# Fitting an antibody to a Ktedonobacter AlpA regulator

The starting design is an antibody Fv whose heavy chain (HC) and light chain (LC) both rest against a largely helical face of AlpA, a phage transcriptional regulator from Ktedonobacter. Every verdict on binding here comes from a prediction, and the structures too are computed rather than measured.

Target: MSKLKRKVAVVESVFLTVKDVADLFQVDRSTVYNWMYYAGLPSMRVGRRSRRFERSQIEAWAKSREG

Starting design: VH: QVQLQQSGTELMRPGASVKISCKAFGYTFKNSLMNWMKQRPGQGLDWIGYINTYFGTTTNNRKFKGKATLTVDRSSSTAYMELSSLTSEDSAVYYCARGGRDTTGFAYWGQGTLVTVSA VL: DIVLTQSPTYLAVSLGQRATISCRASESVDYDGFTWLHWYQQKPGQPPKLLIYRASNLASGIPARFSGSGSRTDFTLTINPVETDDVATYYCQQTLDDPITFGSGTKLEIK

Predicted complex (target, then binder):
Amino acid sequence: MSKLKRKVAVVESVFLTVKDVADLFQVDRSTVYNWMYYAGLPSMRVGRRSRRFERSQIEAWAKSREG
Amino acid sequence: QVQLQQSGTELMRPGASVKISCKAFGYTFKNSLMNWMKQRPGQGLDWIGYINTYFGTTTNNRKFKGKATLTVDRSSSTAYMELSSLTSEDSAVYYCARGGRDTTGFAYWGQGTLVTVSA
Amino acid sequence: DIVLTQSPTYLAVSLGQRATISCRASESVDYDGFTWLHWYQQKPGQPPKLLIYRASNLASGIPARFSGSGSRTDFTLTINPVETDDVATYYCQQTLDDPITFGSGTKLEIK
Repeated sequence: MSKLKRKVAVVESVFLTVKDVADLFQVDRSTVYNWMYYAGLPSMRVGRRSRRFERSQIEAWAKSREG
Repeated sequence: QVQLQQSGTELMRPGASVKISCKAFGYTFKNSLMNWMKQRPGQGLDWIGYINTYFGTTTNNRKFKGKATLTVDRSSSTAYMELSSLTSEDSAVYYCARGGRDTTGFAYWGQGTLVTVSA
Repeated sequence: DIVLTQSPTYLAVSLGQRATISCRASESVDYDGFTWLHWYQQKPGQPPKLLIYRASNLASGIPARFSGSGSRTDFTLTINPVETDDVATYYCQQTLDDPITFGSGTKLEIK
């Protein structure tokens, strides 16, 4: 029995969702939204309402808060 | 305490440009989103756009594309809005505003800058 | 653009009574488990002041006689009891879609 045969083809997403960011930082989704308006967490629109977060920008933003 | 202090009243001619400042106090300016609003006398509020003070990236209301340019100077904790090719339609009070820590609404506002464009 | 229509445009309420201000959105402002509608008070010569965020949450430092309710497209700001300090113009605002939009305003007076 080989569990390794079922490789999840992990397409590392350059772009994260609100939920992905919340999971990444172990916070509620409401905190991620607050960060967008309060702390300048950078996002981009995809379509009308969806927000996406570029991983490199998120990491740079997170480092800037380590003050 | 958080405070946004805007530059003073501007009396301008049509066709000129004006640059309004919004200086931030009492918080970490470089990690925020600065919004700008227009309010003509006796009328409601129009959102012009915002600038991310760390990345310098902007999102503008299409209604103000080509009219308003948003910039920041992180060293002085100051956001700027430049209005170009002024007309009488640009006569208004202009506000800068920032989101609250827990609100997603705009908890902090500058005192407003009156711009008057005369013929 | 999401259009926010406020009613009434002018409201006169006796001191100590209840004021009710409505805001109707041209489409739902509920998204991702949140309601993206806020309320502001503005007195002449002053910037707007945040009263209620995300439909029903009282902003810091705002008296409990202010409350907000509603979802999707229909929202209400309630002031109970009305005091003299409440004479102002009130605006709703949505932050779901760009451009961010504000309601046309409701002027409250004491009769």

Numbering runs sequentially along each chain, not by an antibody scheme. Both chains gather around the target's tyrosines Y33, Y37 and Y38. Acidic LC residues pair with target R29, R45, R48 and R49, while HC loops reach target G40 and S64. This design is our first running best.

## 1. HC 52 and 101

HC N52 hydrogen-bonds to the backbone of target G40, and HC R101 lies against target Y38. What happens with N to L at position 52 and R to Q at position 101?

The variant underperforms badly in silico and cannot be placed reliably on the target. Leucine's side chain cannot hydrogen-bond, which may matter, though either substitution could be responsible.

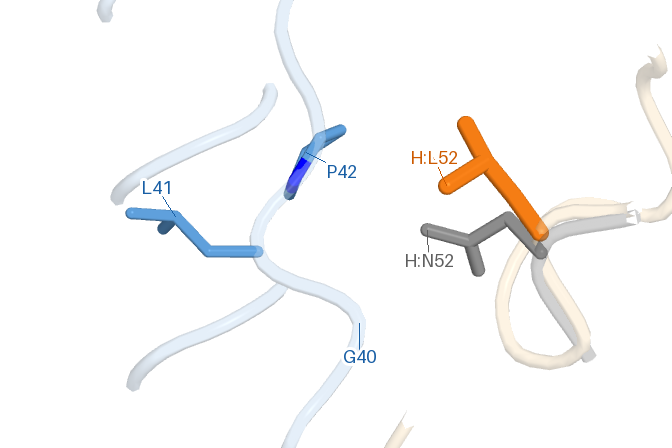
HC N to L at position 52, overlaid on the earlier pose, with the old side chain gray, the new one orange and target G40, L41 and P42 blue. Only one of the repeated predictions is pictured each time, with dashes for its possible hydrogen bonds; the text counts only contacts that most of the models share.

## 2. LC 28 and 34

LC S28 grazes target R49, while LC F34 rests on target S30 and Y33. How do S to Y at position 28 and F to Q at position 34 fare?

Together they underperform in silico, leaving no dependable pose. Glutamine may cover the target's tyrosine less well than an aromatic ring does.

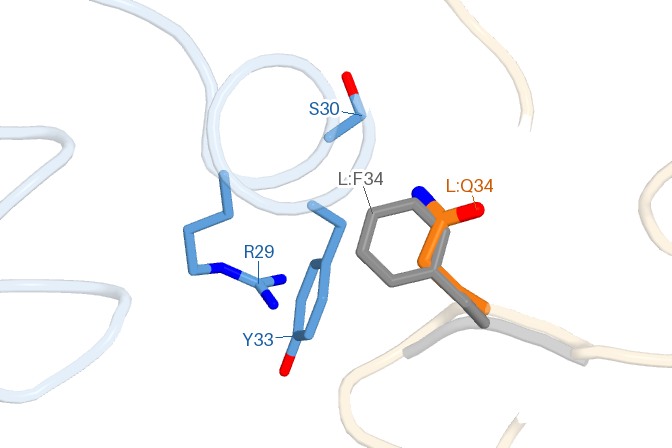
LC F to Q at position 34, overlaid on the earlier pose beside target R29, S30 and Y33.

## 3. HC 98 and 99

HC R98 leans on target Y38, and HC G99 brushes target Y37 and Y38. What follows from R to D at position 98 and G to D at position 99?

This step underperforms by a wide margin in silico. Its contacts are uncertain, but two adjacent negative charges could be costly to bury beside aromatic rings.

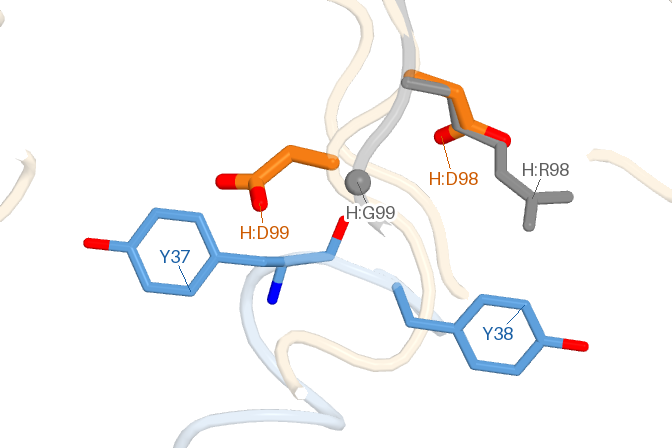
HC R to D at position 98 and G to D at position 99, overlaid on the earlier pose near target Y37 and Y38.

## 4. HC 55 and LC 32

HC F55 touches target P42 and Q57. LC D32 forms a salt bridge and a backbone hydrogen bond with target R29, and both packs against and hydrogen-bonds to target Y33. What of HC F to E at position 55 with LC D to P at position 32?

In silico, the pair underperforms severely, with no trustworthy pose. Proline lacks both the charge and the backbone NH, so it plausibly disrupts the pairing with target R29.

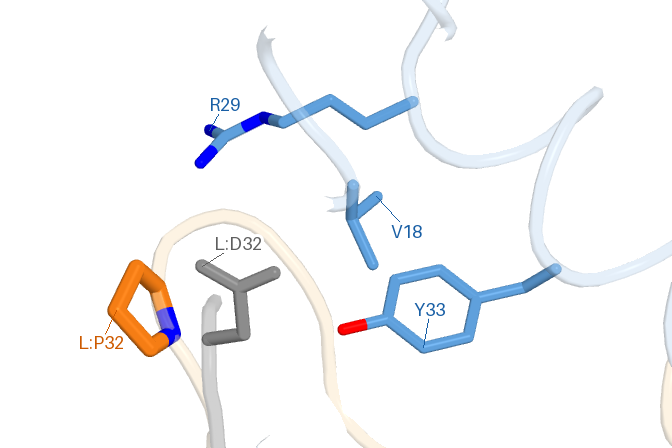
LC D to P at position 32, with target V18, R29 and Y33.

## 5. HC 54 and 55, LC 32 and 34

HC Y54 meets target S64, HC F55 meets target P42 and Q57, and LC D32 and F34 together cover target R29, S30 and Y33. Suppose the HC takes Y to T at position 54 and F to M at position 55, and the LC takes D to F at position 32 and F to W at position 34?

The result greatly underperforms in silico, and its placement is unclear. Losing the salt bridge to target R29 is one of several possible causes.

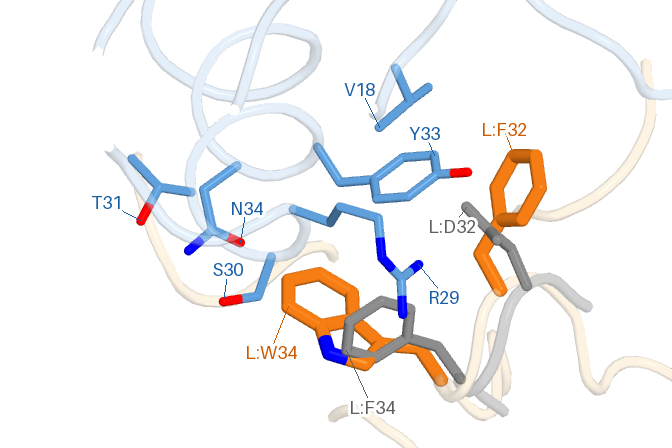
LC D to F at position 32 and F to W at position 34, overlaid on the earlier pose near target R29, S30, Y33 and N34.

## 6. HC 33 and LC 32

HC L33 lightly touches target M36, Y37, Y38 and G40, while LC D32 holds target R29 and Y33. How does the design respond to HC L to N at position 33 and LC D to E at position 32?

It underperforms heavily in silico and finds no reliable pose. Glutamate keeps the charge, so perhaps its extra length fits poorly, or HC 33 needs a nonpolar side chain.

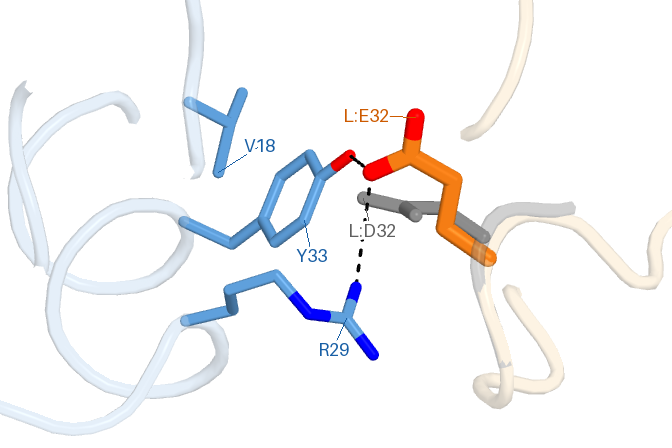
LC D to E at position 32, with target V18, R29 and Y33.

## 7. HC 31 and 104

HC N31 hydrogen-bonds to target S64, and HC T104 nestles against target Y33, N34 and Y37. What do N to D at position 31 and T to I at position 104 bring?

The variant underperforms in silico, with its contacts unresolved. Each substitution removes a hydrogen-bond donor, which this partly polar surface may need.

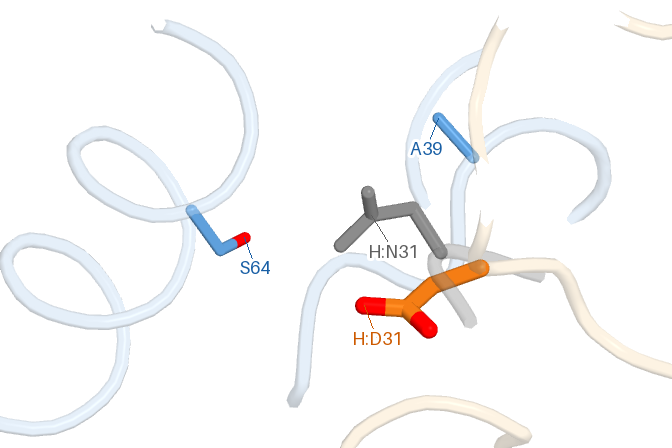
HC N to D at position 31, with target A39 and S64.

## 8. HC 55 and LC 31

HC F55 sits on target P42 and Q57, and LC Y31 lies along target R49. Where do HC F to D at position 55 and LC Y to R at position 31 lead?

They lead to a design that underperforms sharply in silico and has no clear pose. The new arginine may repel target R49, and aspartate offers little nonpolar surface to target P42.

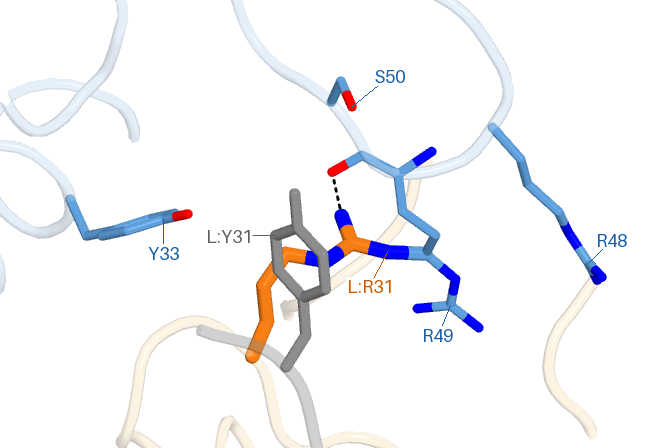
LC Y to R at position 31, with target Y33, R48, R49 and S50.

## 9. HC 31 and 98, LC 36 and 95

HC N31 and R98 contact target S64 and Y38 respectively, while LC framework residue W36 and LC T95 contact target Y33 and Y37. What if HC N to Y at position 31 and R to I at position 98 join LC W to Y at position 36 and T to M at position 95?

The combination strongly underperforms in silico. Without a dependable pose, the contacts cannot explain why.

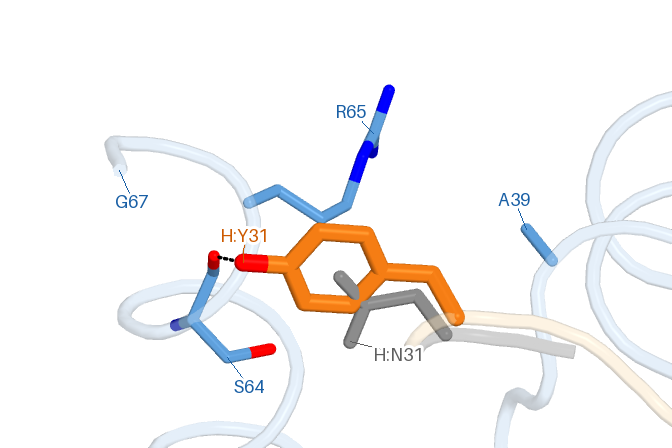
HC N to Y at position 31, with target A39, S64, R65 and G67.

## 10. HC 98 and 104, LC 31 and 54

HC R98 and T104 together touch the target's three central tyrosines, LC Y31 meets target R49, and LC R54 hydrogen-bonds to target N34. How about HC R to Y at position 98 and T to I at position 104, plus LC Y to H at position 31 and R to L at position 54?

This set underperforms by a large margin in silico, its pose uncertain. Two new hydrocarbon side chains near target N34 might leave that amide short of partners.

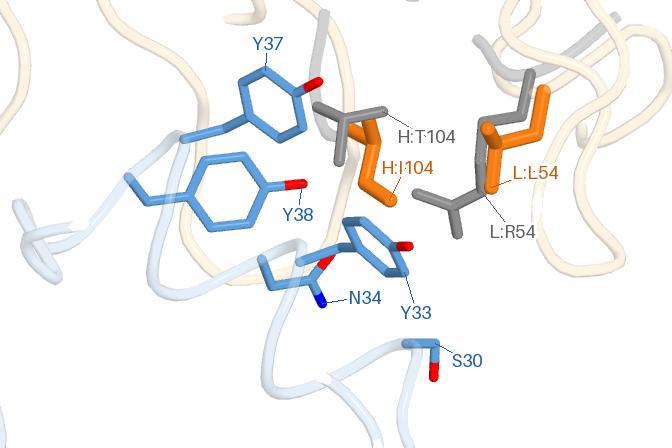
HC T to I at position 104 and LC R to L at position 54, with target S30, Y33, N34, Y37 and Y38.

## 11. HC 31 and 100

HC N31 hydrogen-bonds to target S64, and HC G100 skims target Y38. What comes of N to V at position 31 and G to L at position 100?

The pair underperforms in silico, so the start remains the running best. HC V31 trades the hydrogen bond for packing against target W61, and HC L100 still only skims Y38. HC L33 gains target G40 while HC F55 loses target Q57. The new packing may not repay the lost bond.

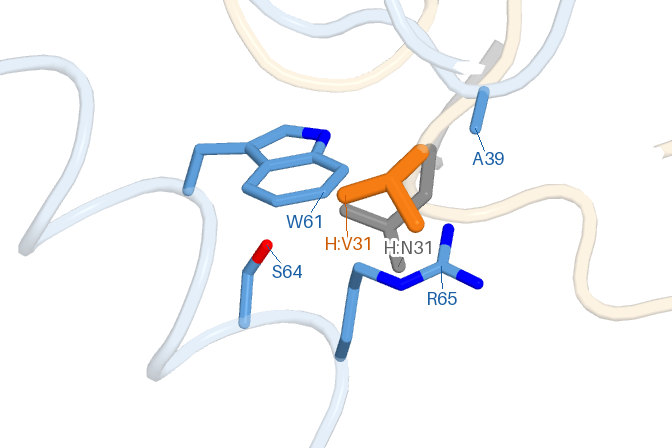
HC N to V at position 31, with target A39, W61, S64 and R65.

## 12. HC 104, LC 95, 96 and 100

HC T104 touches target Y33, N34 and Y37, LC T95 holds target Y37, LC L96 meets target R49, and LC I100 has no lasting contact. What happens with HC T to N at position 104, alongside LC T to I at position 95, L to I at position 96 and I to R at position 100?

The variant outperforms the running best in silico, and all four substitutions carry forward. HC N104 hydrogen-bonds to target N34 and joins LC I95 and R100 around target Y37. LC I95 keeps the backbone bond to that tyrosine, and LC I96 stays on target R49.

Elsewhere, HC L33 gains a backbone bond to target Y38 and LC S28 gains one to target R49, which loses its salt bridge with LC E27. Enclosing Y37 and satisfying N34 may both help, though no substitution is isolated.

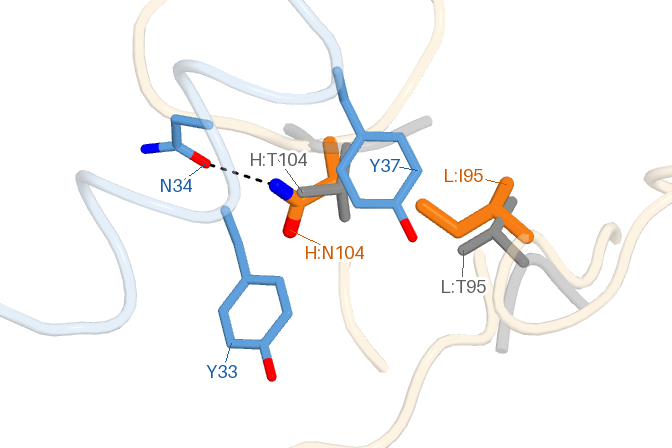
HC T to N at position 104 and LC T to I at position 95, with target Y33, N34 and Y37.

## 13. HC 106 and LC 36

HC F106 makes no persistent contact, and LC W36 now rests on target Y33 and Y37. How do HC F to L at position 106 and LC W to F at position 36 fare?

They outperform the running best in silico, and both are kept. HC L106 reaches target Y38, and LC F36 retains both tyrosines. HC F29 and N31 gain contact with target R65, while HC L33, F55 and R101 release target Y37, P42 and Y38 respectively. The smaller side chains perhaps let the target settle differently.

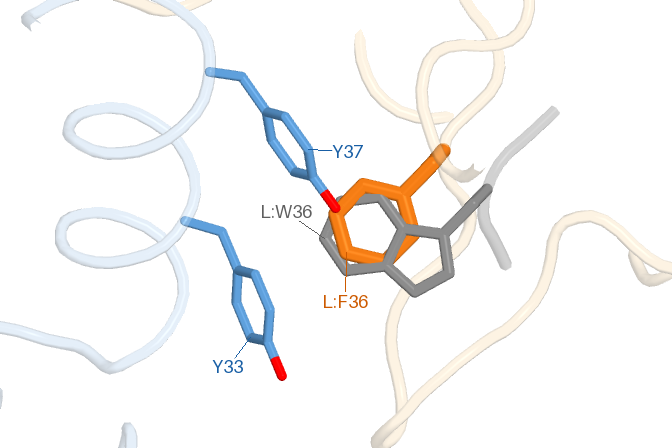
LC W to F at position 36, with target Y33 and Y37.

## 14. HC 105 and LC 32

HC G105 just reaches target Y38, and LC D32 engages target R29 and Y33. What follows from HC G to R at position 105 and LC D to H at position 32?

The design underperforms drastically in silico, has no reliable pose, and is dropped. Histidine gives up the negative charge facing target R29, and arginine may crowd the space that glycine left.

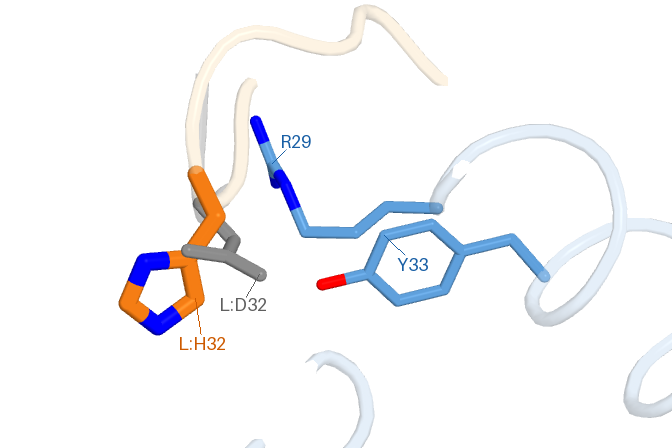
LC D to H at position 32, with target R29 and Y33.

## 15. HC 101 and LC 98

HC R101 now has no regular partner on the target, while LC D98 forms a salt bridge with target R45. What do HC R to F at position 101 and LC D to E at position 98 do?

In silico this pair outperforms the running best, and both stay. HC F101 packs against target W35, W61 and R65 and makes backbone hydrogen bonds to target N34 and W35. LC E98 keeps the salt bridge. HC G100 and LC D30 add backbone bonds to target N34 and R49 respectively, while HC F29 and F55 lose target R65 and S64. A phenyl ring plausibly suits the tryptophan patch, although the glutamate may contribute too.

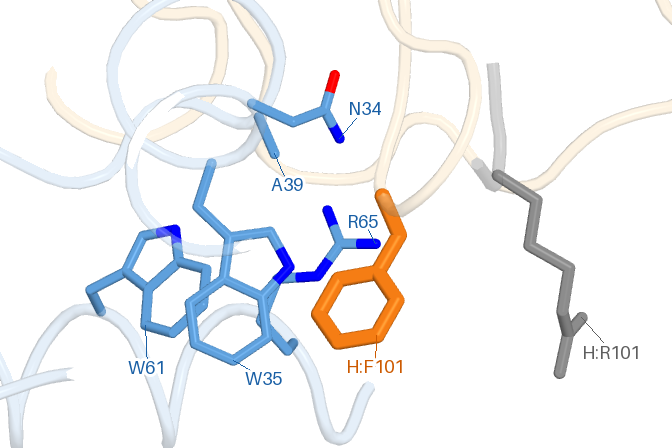
HC R to F at position 101, with the old binder overlaid on the new pose near target N34, W35, A39, W61 and R65.

## What the target wants

The best design overall comes from step 15. It combines the substitutions of steps 12, 13 and 15 and far outperforms the start in silico.

Final design: VH: QVQLQQSGTELMRPGASVKISCKAFGYTFKNSLMNWMKQRPGQGLDWIGYINTYFGTTTNNRKFKGKATLTVDRSSSTAYMELSSLTSEDSAVYYCARGGFDTNGLAYWGQGTLVTVSA VL: DIVLTQSPTYLAVSLGQRATISCRASESVDYDGFTFLHWYQQKPGQPPKLLIYRASNLASGIPARFSGSGSRTDFTLTINPVETDDVATYYCQQIIDEPRTFGSGTKLEIK

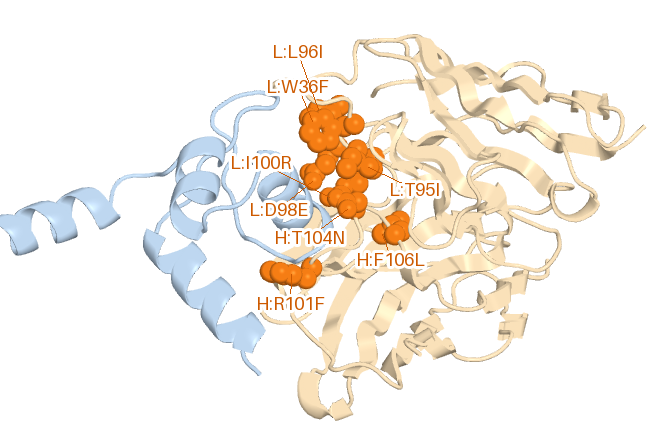
The final complex, with the target pale blue, the binder pale orange and side chains that differ from the start as orange spheres.

The predictions favor aromatic and aliphatic side chains around target Y33, Y37 and Y38, supplied by LC Y31, F34, F36 and I95 and HC L33 and L106. They also favor a design with a ring at HC 101 against target W35 and W61. Hydrogen bonds border this core, from HC N31 to target S64, HC N104 to target N34, and LC R100 to the backbone of target Y37.

Opposite the target's arginines, the favored designs keep acids: LC D32 for R29, LC E27 and D97 for R48, LC D97 again for R49, and LC 98 for R45.

The predictions argue against replacing LC D32, even with glutamate, and against acids at HC 98 and 99 or a positive charge at LC 31. Variants altering HC N31, F55 or R98 also consistently underperform in silico, although HC F55 loses contacts as the design improves. Because every step changes several residues at once, these preferences are inferences from combinations.